Researcher: The target, a DUF2158 domain-containing protein from Gammaproteobacteria, is: MIEIGRIGLIESGDEIGCQVKVVNDSENTDGFLILTGKNLRDPKVEAFDGWVENEKELSGYFEESKWVIKWL

The starting minibinder is: NAIARLFEEEIPPERLGGYVVNRERDGRYFLVVKAPVRRPVSEAELAARIAEGAEEVSVRRKDNYVIIKARTTAENLEAVARRIARAIAAQ

Predicted structure:
Amino acid sequence: MIEIGRIGLIESGDEIGCQVKVVNDSENTDGFLILTGKNLRDPKVEAFDGWVENEKELSGYFEESKWVIKWL
Amino acid sequence: NAIARLFEEEIPPERLGGYVVNRERDGRYFLVVKAPVRRPVSEAELAARIAEGAEEVSVRRKDNYVIIKARTTAENLEAVARRIARAIAAQ
């Protein structure tokens, strides 16, 4: 289950060892941002974004990344 | 952000909704632009106007706006962003 707004630890799949956070961006782009990086709480640490249109695509993004997440 | 300035300077304020311009994990760039529309828009025609230099382009019509998505390289980012801006401004 994807926990929107919560930081998770990527335990398996792409970017193993990084954190992930899904941000609801509906007021801006009507979609979701998917942030990944070594430390998402530290703005000085490099992070990357993905974007998906809806919850179906969000689930697909996680499946394609092969992620197993521990939500912190 | 040069691309954010480009969008805000080249797109009439009433035709520019929200947007995202970010770098992805693989080093490519990703643009999403929400643009209000008042009349029918050919999604395919709009996508074709933007496609040069882009690796992926999609346009989806919602009720009163379109969502334009594009993925491109750092090299082509400004050119693709400018095509998006001009396509929106021409509507």
């Amino acid at each position: 289950m994807i926990e929107i707004g919560r930081i998770g630890l990527i335990e398996s799949g792409d970017e193993i060892g990084c954190q992930v956070k899904v941000v609801n961006d509906s007021e801006n782009t009507d979609g979701f941002l998917i942030l990944t990086g070594k430390n998402l709480r530290d703005p000085k640490v490099e992070a990357f974004d993905g974007w998906v249109e809806n919850e179906k695509e969000l689930s697909g993004y996680f499946e394609e990344s092969k992620w197993v997440i521990k939500w912190l | 952000n040069a691309i954010a300035r480009l969008f805000e300077e080249e797109i009439p304020p009433e035709r520019l909704g929200g947007y995202v311009v970010n770098r992805e994990r693989d080093g490519r760039y990703f643009l999403v632009v929400k643009a209000p529309v008042r009349r029918p828009v050919s999604e395919a025609e709009l996508a074709a106007r933007i496609a040069e230099g882009a690796e992926e382009v999609s346009v989806r019509r919602k009720d009163n706006y379109v969502i334009i998505k594009a993925r491109t390289t750092a090299e082509n980012l400004e050119a693709v962003a400018r095509r998006i801006a001009r396509a929106i401004a021409a509507q």

Where do they meet?

Modeller: All structures and binding effects here are computed, not measured. The binder's sheet covers target Thr29, Leu33, Phe48 and Trp51, with Arg23 pairing backbones with target Asp49. Basic binder residues meet the surrounding acids, including target Asp14, Asp30 and Glu53.

Researcher: What do Y19E, N22L, E24R and V32L do?

Modeller: The modelled interaction gets weaker, so the start remains the incumbent. Leucine cannot reproduce binder Asn22's hydrogen bond to target Asp49, but the variant has no reliable placement, leaving the cause open.

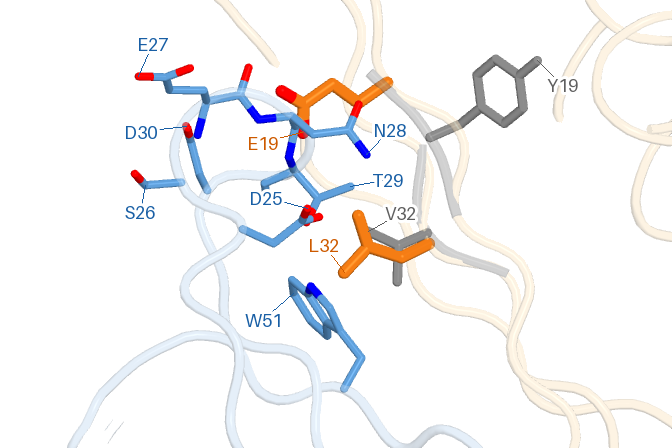
Y19E and V32L overlaid on the incumbent's pose near target Asn28, Thr29 and Trp51, with old side chains gray, new ones orange and target residues blue. In every panel, a dashed line is a polar contact in that particular model; the text counts only contacts that most of the models share.

Researcher: And G18R, V20A, N22M and E24R?

Modeller: They are predicted to bind worse. Docking is uncertain, though alanine would offer less than binder Val20 to target Thr29 and Leu33, and methionine lacks Asn22's amide.

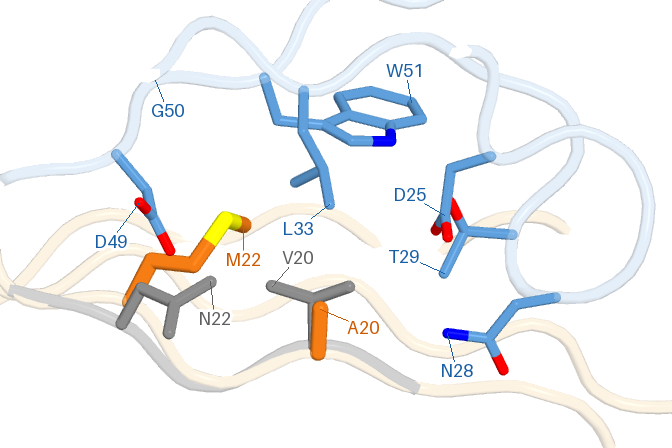
N22M and V20A overlaid on the incumbent's pose near target Thr29, Leu33 and Asp49.

Researcher: What about R60Y alone?

Modeller: The calculation disfavors it and cannot place it convincingly. Binder Arg60 forms a salt bridge with target Glu53, which neutral tyrosine cannot, so the charge probably matters.

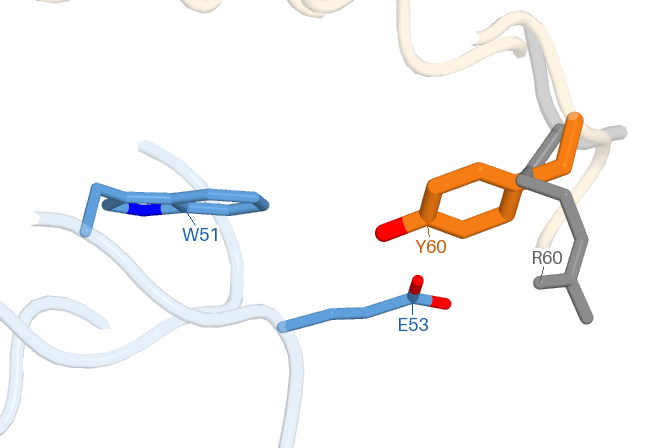
R60Y overlaid on the incumbent's pose near target Trp51 and Glu53.

Researcher: How do E24F, V32A, R60L and Y65L fare?

Modeller: This set is predicted to be harmful, with no dependable pose. It removes that same charge, trims binder Val32 against target Thr29 and Trp51, and drops the Tyr65 hydroxyl that bonds to target Asp30. Any could contribute.

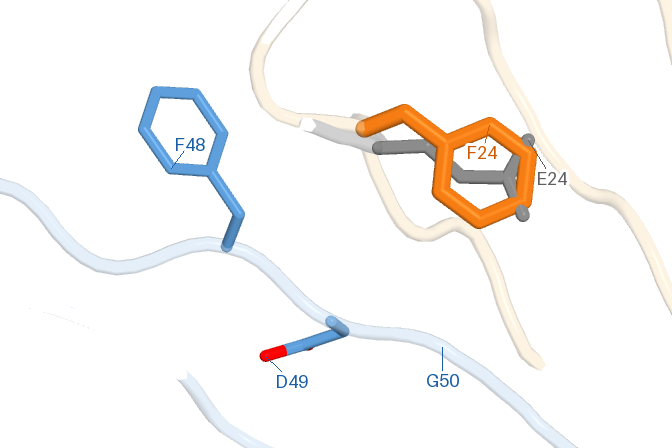
E24F overlaid on the incumbent's pose near target Phe48, Asp49 and Gly50.

Researcher: What happens with F30L and R49E?

Modeller: The modelled interaction gets much stronger, making this the incumbent. Binder Phe30 rests on target Trp51, whereas leucine also reaches Gly50, perhaps fitting closer to the backbone. Binder Arg25 gains a hydrogen bond to target Tyr61, while Val20 leaves target Thr29. Binder position 49, on a helix, makes no lasting contact either way, so credit stays with the pair.

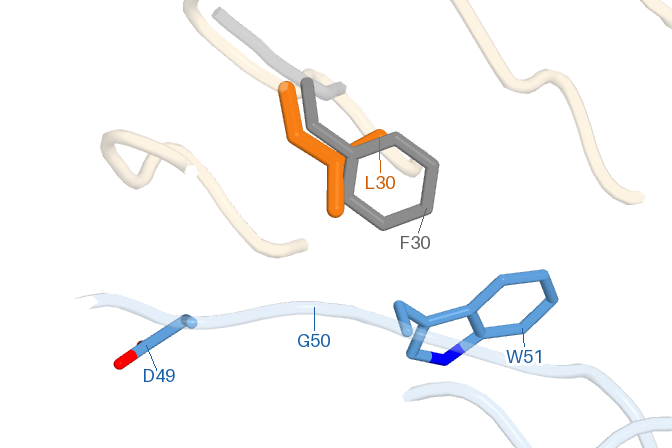
F30L beside target Asp49, Gly50 and Trp51.

Researcher: And N22R with K34Y?

Modeller: They are predicted to bind much worse, and no clear pose emerges. Binder Lys34 only grazes target Asn28 to Asp30 here, but tyrosine removes a charge near that acid. Arginine may be too long to replace Asn22 against target Asp49.

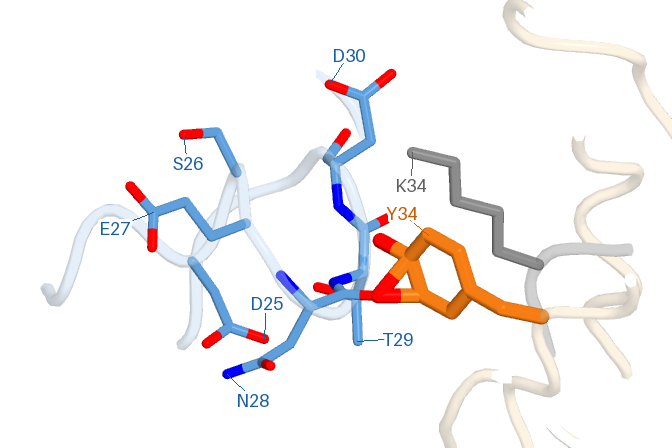
K34Y near target Asn28, Thr29 and Asp30.

Researcher: What does E24D do?

Modeller: It is predicted to be helpful and joins the incumbent. Both acids merely brush target Phe48 and Asp49, so the effect looks indirect. Binder Arg25 trades its hydrogen bond to target Tyr61 for packing and adds a salt bridge to Glu15, while binder Leu30 reaches target Asp49.

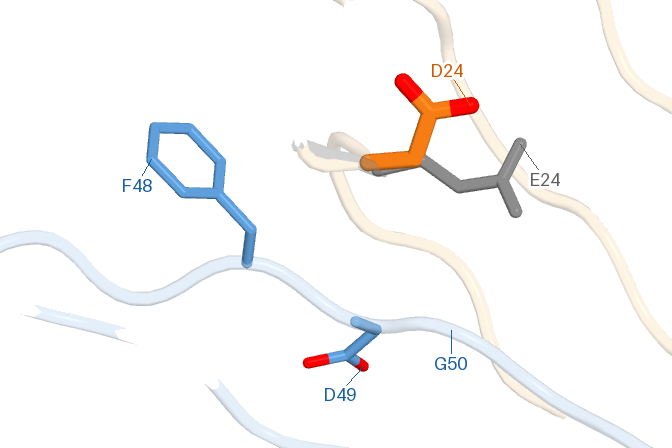
E24D beside target Phe48, Asp49 and Gly50.

Researcher: How about D24W, R25Y, K34G and I67K?

Modeller: The calculation strongly disfavors them, leaving the placement unresolved. Tyrosine cannot keep binder Arg25's salt bridges to target Asp14 and Glu15. Glycine removes the side chain lying on target Thr29, and lysine puts charge where binder Ile67 meets target Trp51.

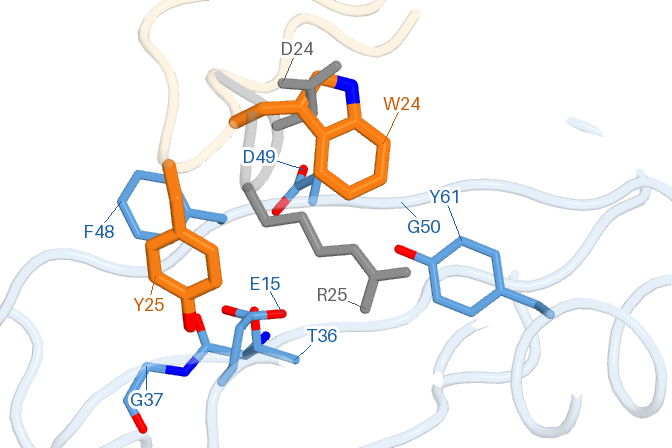
R25Y and D24W overlaid on the incumbent's pose near target Glu15, Phe48 and Tyr61.

Researcher: And G17Q, Y19L, R23A and Y65R?

Modeller: They are predicted to bind better, and all four carry forward. Binder Arg65 turns a hydrogen bond with target Asp30 into a salt bridge. Lys34 also pairs with that acid and bonds to the backbone of target Glu27 and Asn28. Binder Ala23 gives up the bridge to target Glu46 but keeps Phe48 and the Asp49 backbone pairing. Binder Leu19 retains its backbone bond to target Asn28, Gly18 loses its own, and Gln17 hardly makes contact. No substitution is isolated.

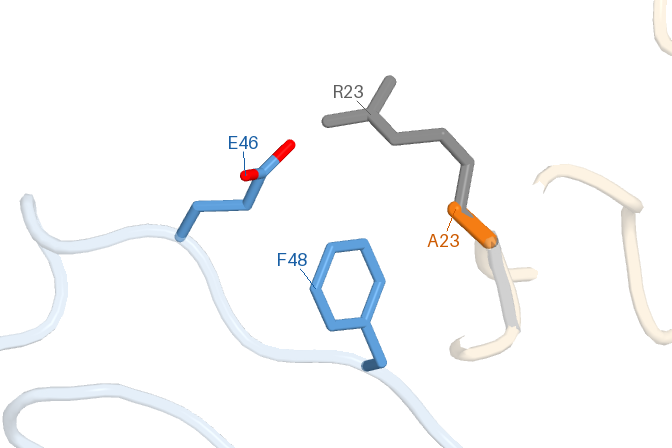
R23A beside target Glu46 and Phe48.

Researcher: What comes of G18I with I67V?

Modeller: The modelled interaction gets much weaker. Valine loses binder Ile67's hold on target Trp51 and only skims Asp30, while Ile18 finds no stable partner. The binder shifts, losing contacts with target Asn28, Leu33 and Asp49. Either substitution might unseat it.

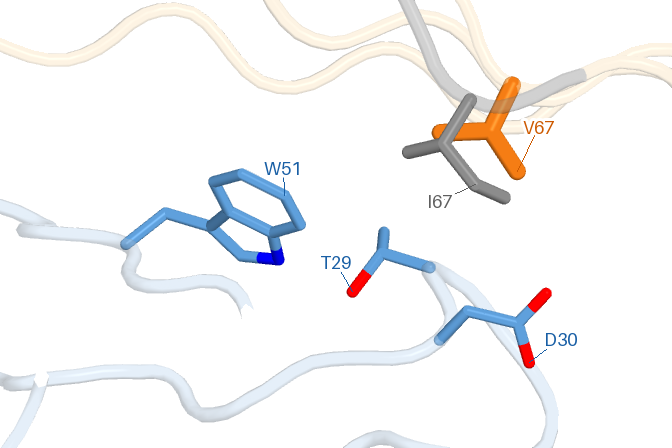
I67V near target Thr29, Asp30 and Trp51.

Researcher: And N22A with L30V?

Modeller: The pair is predicted to be harmful. Binder Ala22 still touches target Asp49 but without the hydrogen bond. Val30 seems too short, losing leucine's contacts with target Asp49, Gly50 and Trp51.

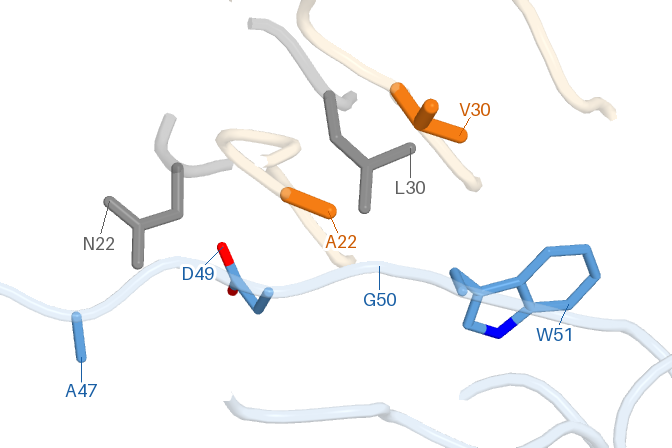
N22A and L30V near target Asp49, Gly50 and Trp51.

Researcher: What about L30S and K69A?

Modeller: They are predicted to bind far worse. Small, polar serine scarcely reaches target Trp51. Alanine still touches that residue but lacks binder Lys69's hydrogen bond to its backbone. Binder Arg25 also loses its bridge to target Glu15.

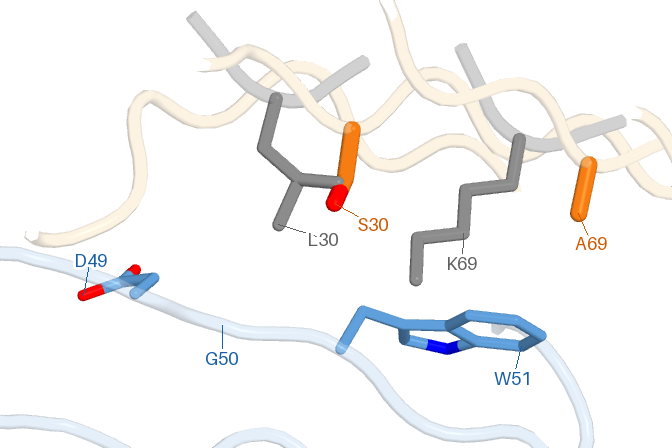
L30S and K69A near target Gly50 and Trp51.

Researcher: How do V20N and D24E fare?

Modeller: They are heavily disfavored by the calculation. Binder Asn20 keeps target Leu33 and adds Thr29 and a hydrogen bond to target Asp25, yet binder Asn22 loses its bond to target Asp49. Glu24 remains peripheral but reverses a favored substitution. A polar amide may also suit Leu33 poorly.

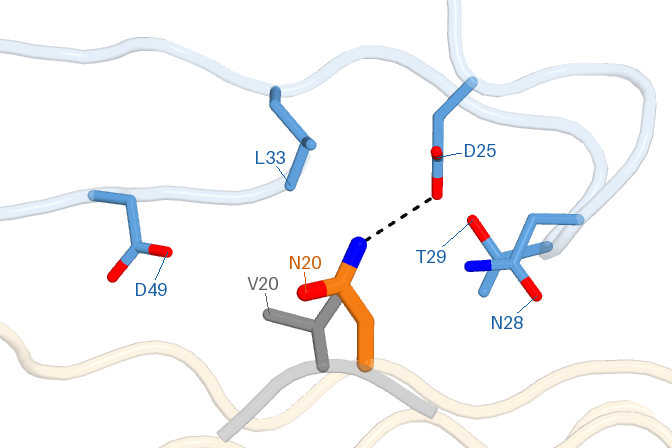
V20N near target Asp25, Thr29 and Leu33.

Researcher: And L19V with L30R?

Modeller: The modelled interaction weakens greatly, with no trustworthy pose. Binder Leu19 bonds to target Asn28 through backbone, which valine shares. Arginine would bring charge into Leu30's snug spot on target Gly50 and Trp51, but the two effects are entangled.

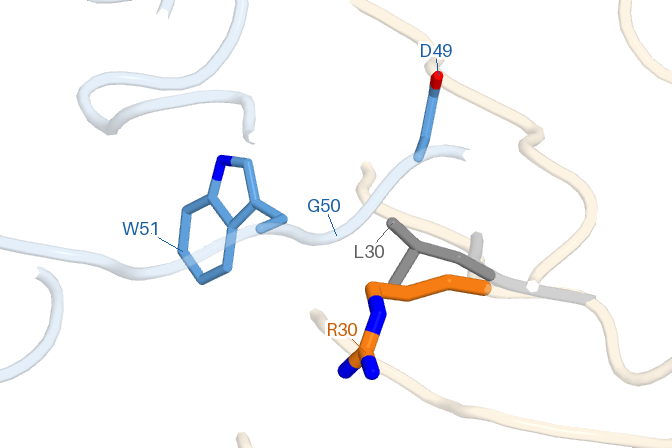
L30R overlaid on the incumbent's pose near target Asp49, Gly50 and Trp51.

Researcher: What does G18E do?

Modeller: It is predicted to be very harmful, and its placement is uncertain. Binder Gly18 sits lightly against target Asn28 and Thr29. Glutamate may crowd them or be repelled by nearby target acids.

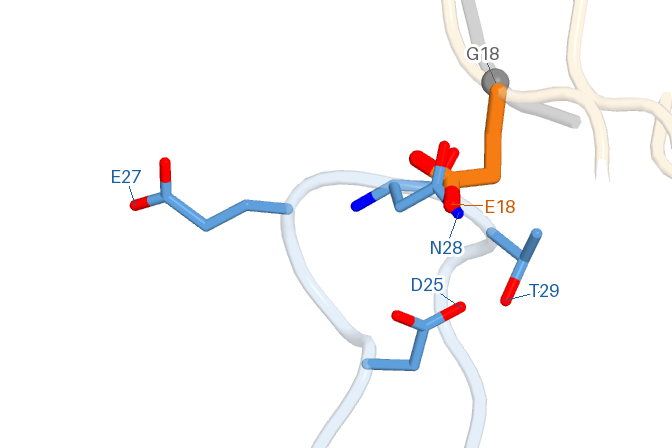
G18E overlaid on the incumbent's pose near target Asp25, Glu27, Asn28 and Thr29.

Researcher: And L19V with R65F?

Modeller: They are predicted to bind worse. Binder Val19 keeps the backbone bond to target Asn28. Phenylalanine lies against target Asp30 without arginine's salt bridge. Binder Lys62 pairs with that acid instead, but Lys34 loses its bridge and both bonds to the target backbone.

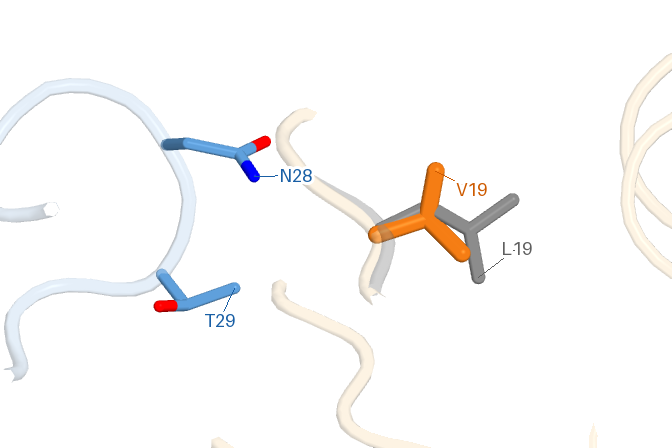
L19V beside target Asn28 and Thr29.

Researcher: What about L30R alone?

Modeller: The calculation disfavors it strongly and again finds no convincing pose. Arginine is therefore sufficient for a large predicted loss, probably because it fits poorly where leucine covers target Asp49, Gly50 and Trp51.

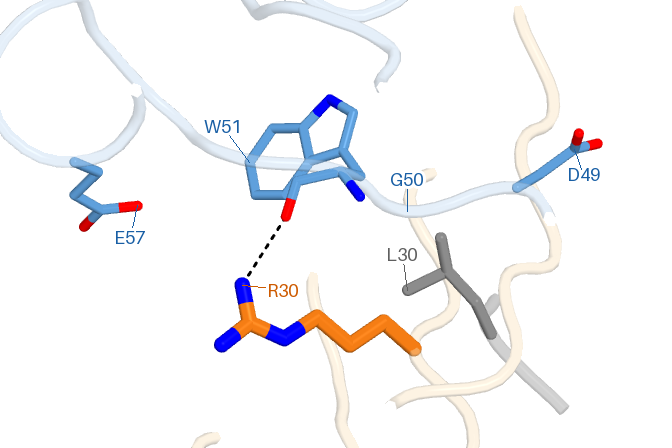
L30R near target Asp49, Gly50, Trp51 and Glu57.

Researcher: Which design is best overall?

Modeller: The incumbent carrying G17Q, Y19L, R23A, E24D, F30L, R49E and Y65R. It is predicted to bind far better than the start, with a confidently modelled interface: NAIARLFEEEIPPERLQGLVVNADRDGRYLLVVKAPVRRPVSEAELAAEIAEGAEEVSVRRKDNRVIIKARTTAENLEAVARRIARAIAAQ

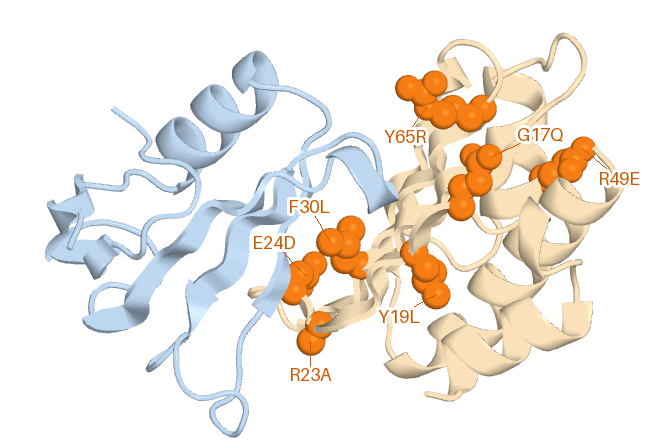
The whole final complex, target pale blue and binder pale orange, with side chains that differ from the start as orange spheres.

Researcher: What does this target want from a binder?

Modeller: The predictions favor a nonpolar patch ringed by positive charge. Binder Leu30, Val32 and Ile67 cover target Trp51, and Val20 meets target Leu33. Binder Asn22 and the backbone of Ala23 hydrogen-bond to target Asp49, and binder Lys69 bonds to Trp51's backbone. Around them, binder Arg25 pairs with target Asp14 and Glu15, Lys34 and Arg65 with target Asp30, and Arg60 with target Glu53.

Single substitutions give the firmest guidance for the binder: prefer aspartate to glutamate at 24, and avoid glutamate at 18, arginine at 30 and tyrosine at 60. Grouped trials suggest, less certainly, keeping glycine at 18 and asparagine at 22, and avoiding a smaller or more polar patch or loss of those charge pairs.